Target, a DUF7668 domain-containing protein from Bacteroidales: MASIEEYKKRIQEFIYCLVRKDYQAVNNLMLANSVPIQDIRRVIEEYGCTIIPLPVKAFDLALSYQISDKQVDIYIPLWSEEEGQSDLTLSLSCFKNENKIKINDLEVL

Starting binder, a 115-residue nanobody: QLQLVESGGGLVQAGGSMRLSCAASRNIGGYIMGWHRQAPGKQRELVAKIRGSKTYYADSVKGRFTISRDNTKNTVYLQMNSLKVEDTAVYYCAAIDIRALQLYWGQGTQVTVSS

The site lies mainly on the target's strands. It offers the aromatic rings of Tyr65 and Tyr75, the nonpolar side chains of Leu63, Ile67, Pro77 and Leu109, and the acidic groups of Asp73 and Glu107. The nanobody meets it with its three binding loops, CDR1 to CDR3, and part of its framework. Numbering is sequential along each chain.

All structures and changes in binding described here are computed, not measured.

## Variant 1: M33V

Does M33V make the nanobody bind the target better?

Prediction: Yes, binding goes up. Neither Met33 nor Val33, in the binder's CDR1, keeps a lasting contact with the target, so contacts do not explain the gain. The compact, branched valine may help set the loop's shape. M33V is carried forward as the running best.

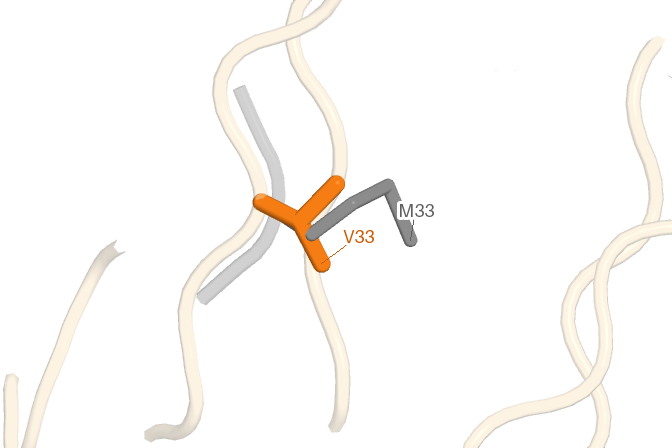
M33V, with the old side chain gray and the new one orange; target residues, blue in close-ups, are too distant to be drawn here. The close-ups each come from a single predicted structure, whose polar contacts are dashed; the text counts only contacts that most of the models share.

## Variant 2: I96L

Would you expect I96L to destabilise the complex?

Prediction: Yes, it is likely much less stable than with the running best. Ile96 in CDR3 rests against the target's Leu63, Tyr65 and Tyr75, whereas with leucine the binder cannot be placed reliably. The two side chains match in size, which suggests that the position of the branch matters.

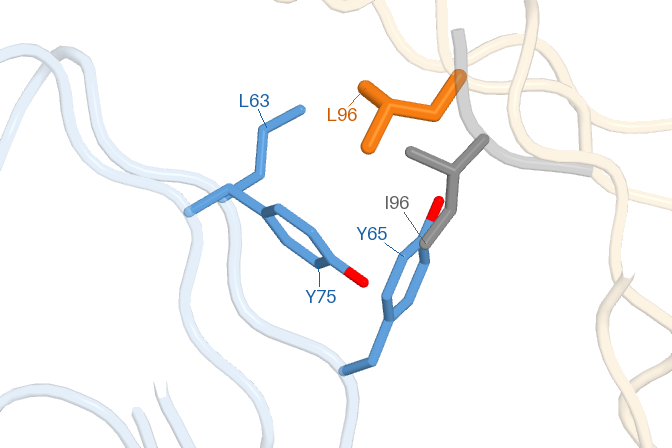
I96L beside target residues Leu63, Tyr65 and Tyr75.

## Variant 3: I98Y

Rate I98Y: helps, hurts, or neutral?

Prediction: It hurts badly. Ile98 in CDR3 lies against the target's Tyr75 and Leu109, but the tyrosine variant has no well-defined binding arrangement. A rigid ring with a polar tip may be too bulky for this nonpolar spot.

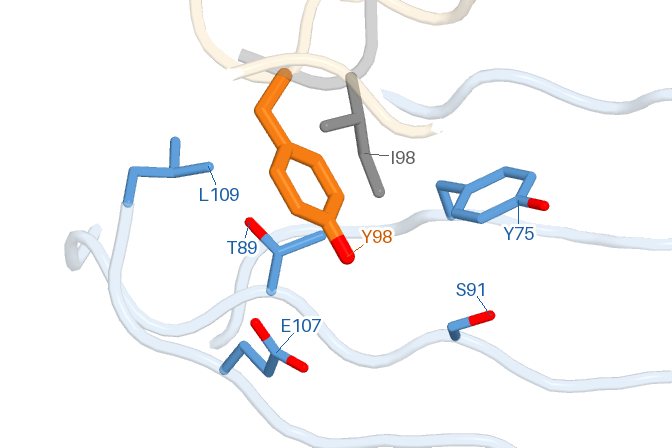
I98Y with nearby target residues, including Tyr75, Glu107 and Leu109.

## Variant 4: R51L

What happens to binding in the R51L variant?

Prediction: It likely drops sharply. Arg51 in CDR2 forms a salt bridge with the target's Glu107. Leucine is shorter and uncharged, and the modelled complex becomes uncertain, plausibly because that charge pair is gone.

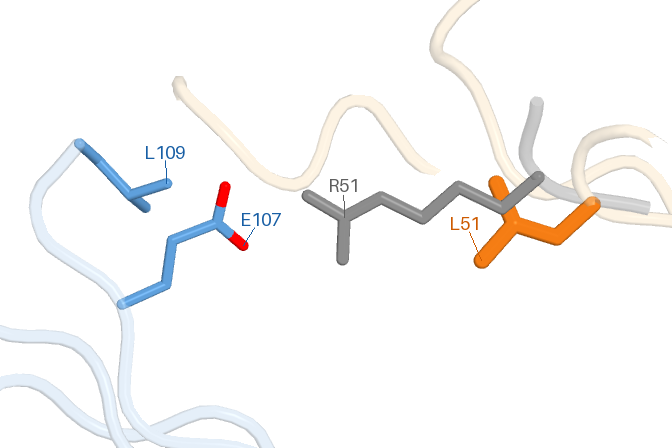
R51L near the target's Glu107 and Leu109.

## Variant 5: I98M

How is binding affected by I98M?

Prediction: Positively. Met98 in CDR3 touches the target's Tyr75 and Leu109, as isoleucine does. Elsewhere, binder Arg99 loses contact with target Leu109, and binder Leu101 with target Leu63, so the contacts alone do not account for the gain. Flexible methionine may settle into this space better than branched isoleucine or rigid tyrosine. The running best is now M33V/I98M.

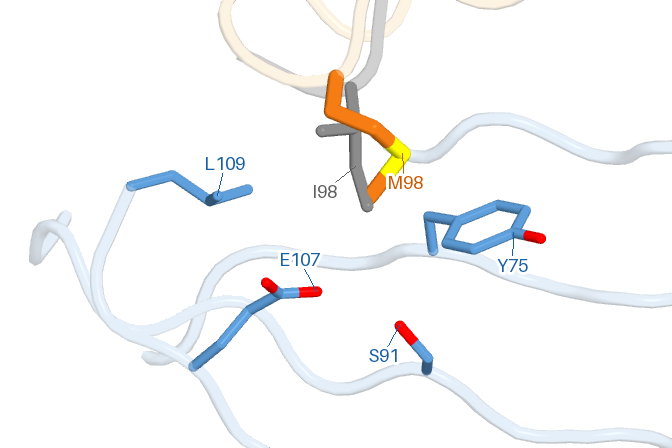
I98M among target residues Tyr75, Ser91, Glu107 and Leu109.

## Variant 6: I96V

Does I96V improve binding?

Prediction: No, it binds worse than the running best. Val96 in CDR3 keeps isoleucine's contacts with the target's Leu63 and Tyr65 but no longer reaches Tyr75. Valine branches at the same carbon as isoleucine, which may explain why losing a methyl group costs less than switching to leucine.

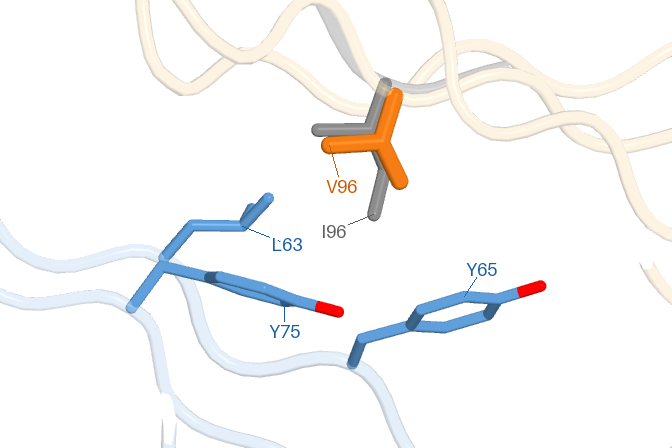
I96V with the target's Leu63, Tyr65 and Tyr75.

## Variant 7: G34M

Would you expect G34M to destabilise the complex?

Prediction: Yes, likely by a large margin. Both Gly34 and Met34 in CDR1 only graze the target's Tyr65. With methionine, however, binder Leu46 loses its backbone hydrogen bond to target Ile67, and binder Ile96 parts from Tyr65. The added bulk seems to push neighbouring parts of the interface out of position.

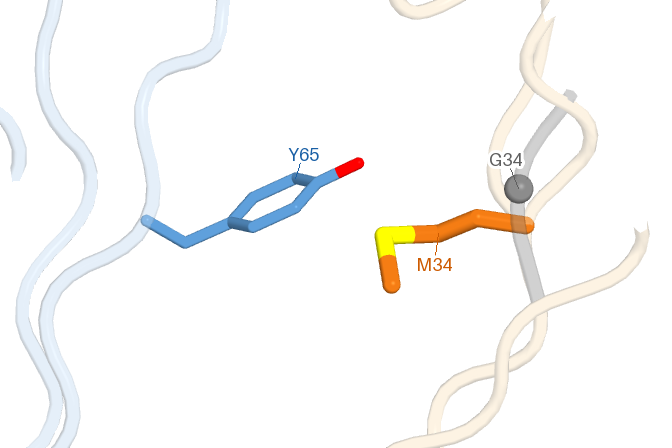
G34M next to target Tyr65.

## Variant 8: L101F

Does L101F help, hurt, or make no difference?

Prediction: It hurts a great deal. In the running best, Leu101 in CDR3 sits against the target's Tyr75, Pro77 and Thr89. Phenylalanine leaves the binder without a dependable placement. It is also hydrophobic, so its larger, flatter shape is the likelier problem.

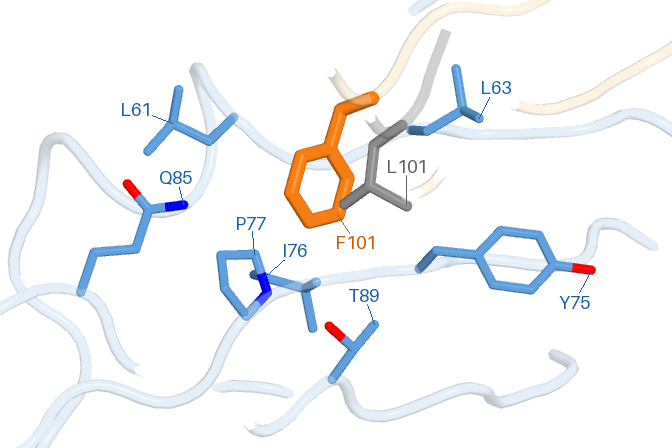
L101F with surrounding target residues, including Tyr75, Pro77 and Thr89.

## Variant 9: Y56T

What happens to binding with Y56T?

Prediction: It likely goes up. Position 56 in CDR2 has no consistent target partner as either tyrosine or threonine, so the interface offers no direct explanation. Threonine favours extended backbones and might steady this part of the binder. The running best becomes M33V/Y56T/I98M.

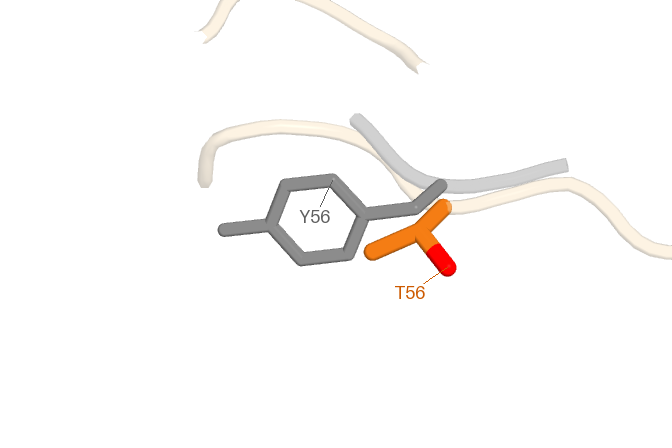
Y56T, with no target residue near enough to draw.

## Variant 10: L101R

How does L101R affect binding?

Prediction: Very negatively. Binder Leu101 covers the target's Tyr75 and Pro77, and with arginine no convincing bound arrangement emerges. Burying a charge against nonpolar rings is usually costly, and the longer side chain may also fit poorly.

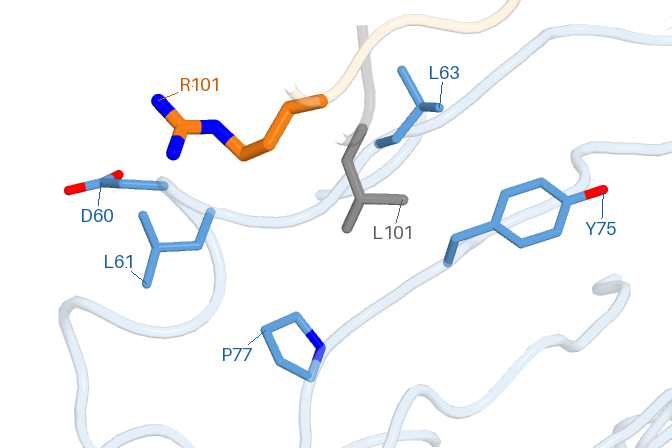
L101R near target residues Asp60, Leu61, Leu63, Tyr75 and Pro77.

## Variant 11: G34I

Does G34I make the nanobody bind better?

Prediction: No, it binds far worse. Ile34 in CDR1 presses against the target's Tyr65, which glycine only brushes, yet the closer contact brings no net benefit. Together with G34M, this suggests that a large side chain here takes up room the interface needs.

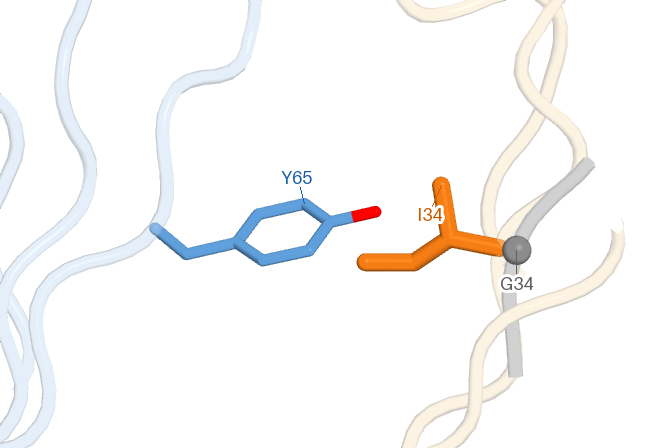
G34I beside the target's Tyr65.

## Variant 12: I32V

Would you expect I32V to destabilise the complex?

Prediction: Yes, the complex is likely less stable. Ile32 in CDR1 leans on the target's Tyr75, while the shorter valine hardly reaches it. As with I96V, removing a methyl group appears to leave this ring less well covered.

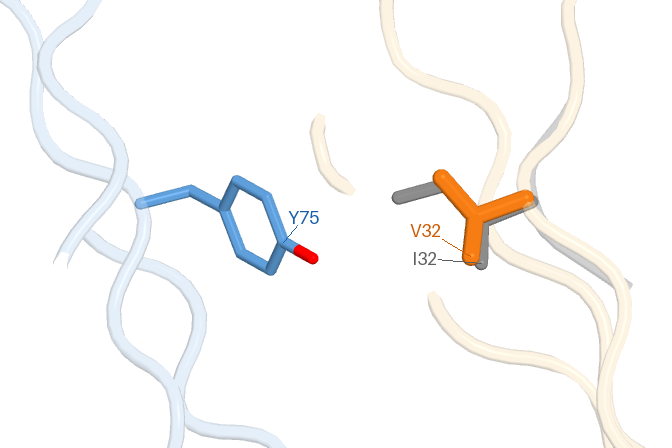
I32V next to target Tyr75.

## Variant 13: L103M

Rate L103M: helps, hurts, or neutral?

Prediction: It hurts severely. Leu103 and Met103 in CDR3 both meet the target's Leu63 and Tyr65, so no lost partner explains the drop. Leucine's forked end may fill the space more snugly than methionine's slender, mobile chain.

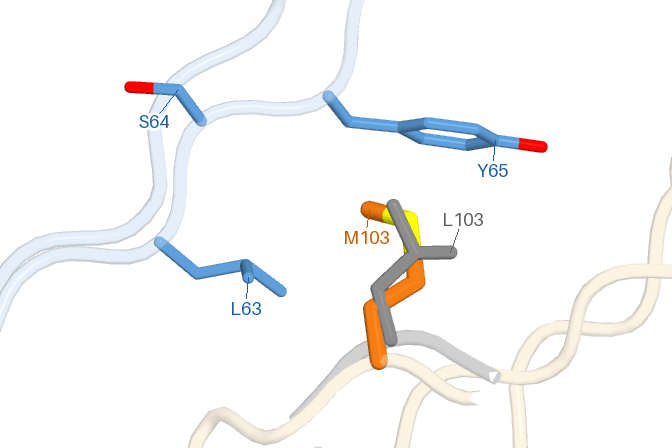
L103M alongside target residues Leu63, Ser64 and Tyr65.

## Variant 14: I96W

What happens to binding in the I96W variant?

Prediction: It likely falls steeply. Binder Ile96 nestles among the target's Leu63, Tyr65 and Tyr75, and with tryptophan the binder's position becomes uncertain. The double ring is probably too large for a spot already sensitive to small changes in shape.

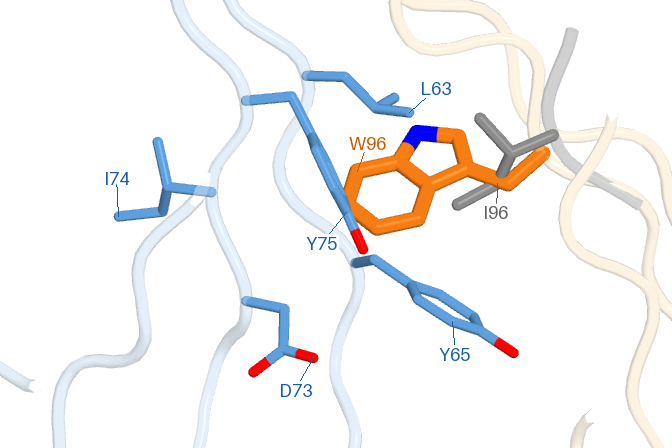
I96W laid onto the earlier design's pose, with target residues including Leu63, Tyr65 and Tyr75.

## Variant 15: L103V

How is binding affected by L103V?

Prediction: Negatively, and strongly so. Binder Leu103 spans the target's Leu63 and Tyr65, whereas valine yields no trustworthy model of the complex. Since methionine also fares poorly, this position seems to need both leucine's reach and its shape.

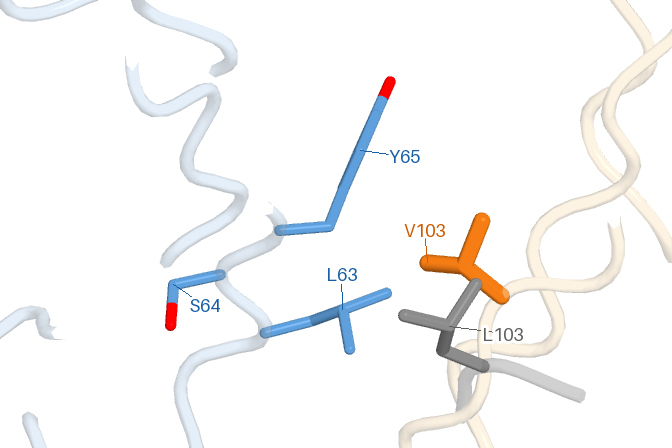
L103V with the target's Leu63, Ser64 and Tyr65.

## Variant 16: L101F

Does L101F improve binding now that the running best includes Y56T?

Prediction: No, it again binds far worse. Binder Leu101 touches the target's Tyr75 and Pro77. This time Phe101 can be placed, keeping those partners and adding the target's Leu61, Ile76 and Thr89, while binder Ala94 and Trp105 gain contact with target Tyr65. These additions do not explain the loss, though the larger ring may fit only with strain.

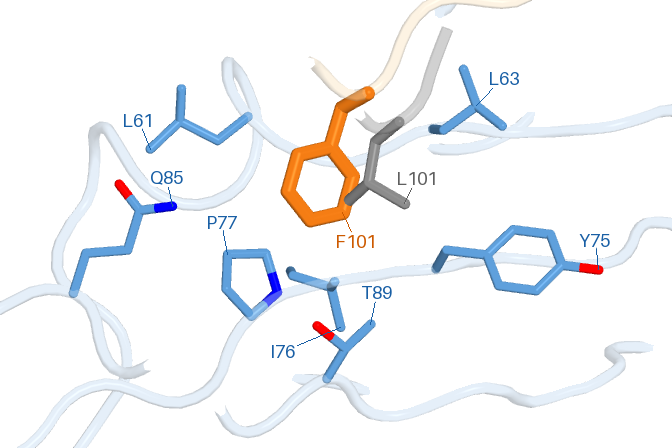
L101F among target residues including Leu61, Tyr75, Ile76, Pro77 and Thr89.

## What the target wants

The best design overall is M33V/Y56T/I98M, predicted to bind far better than the start: QLQLVESGGGLVQAGGSMRLSCAASRNIGGYIVGWHRQAPGKQRELVAKIRGSKTTYADSVKGRFTISRDNTKNTVYLQMNSLKVEDTAVYYCAAIDMRALQLYWGQGTQVTVSS

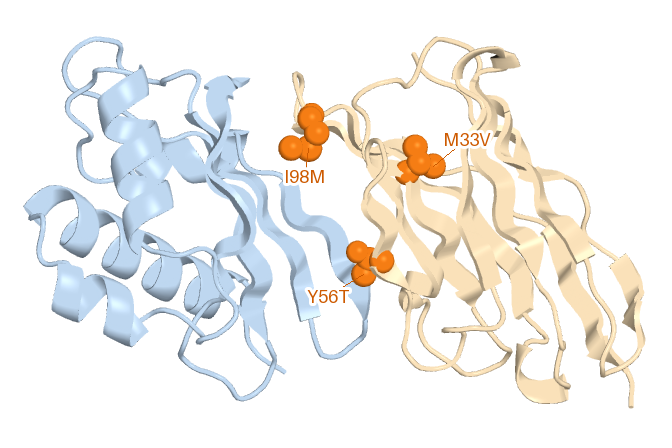
The whole final complex, with the target pale blue, the binder pale orange and the M33V/Y56T/I98M side chains as orange spheres.

The predictions favour a closely fitted, nonpolar surface around the target's Tyr65 and Tyr75. Binder Ile96 bridges both rings and target Leu63, while binder Leu103 adds cover for Leu63 and Tyr65. Binder Ile32, Met98 and Leu101 gather around Tyr75, with Met98 also reaching target Leu109 and Leu101 reaching target Pro77. Among the side chains tried, the preference is for isoleucine at 32 and 96, flexible methionine at 98, and leucine at 101 and 103.

Polar contacts complete the modelled interface. Binder Lys49 and Arg51 form salt bridges with target Asp73 and Glu107, respectively. In the binder's framework, His36 hydrogen-bonds to target Tyr65, and Leu46 pairs backbone to backbone with target Ile67. Only Arg51 is varied among these, and its result argues for keeping the positive charge. Away from direct contact, the predictions favour Val33 and Thr56 in the binder.

They disfavour a bulky replacement for binder Gly34, aromatic rings at 96, 98 or 101, arginine at 101, and shortening to valine at 32, 96 or 103. On this surface, the shape of each side chain appears to matter more than how many target residues it touches.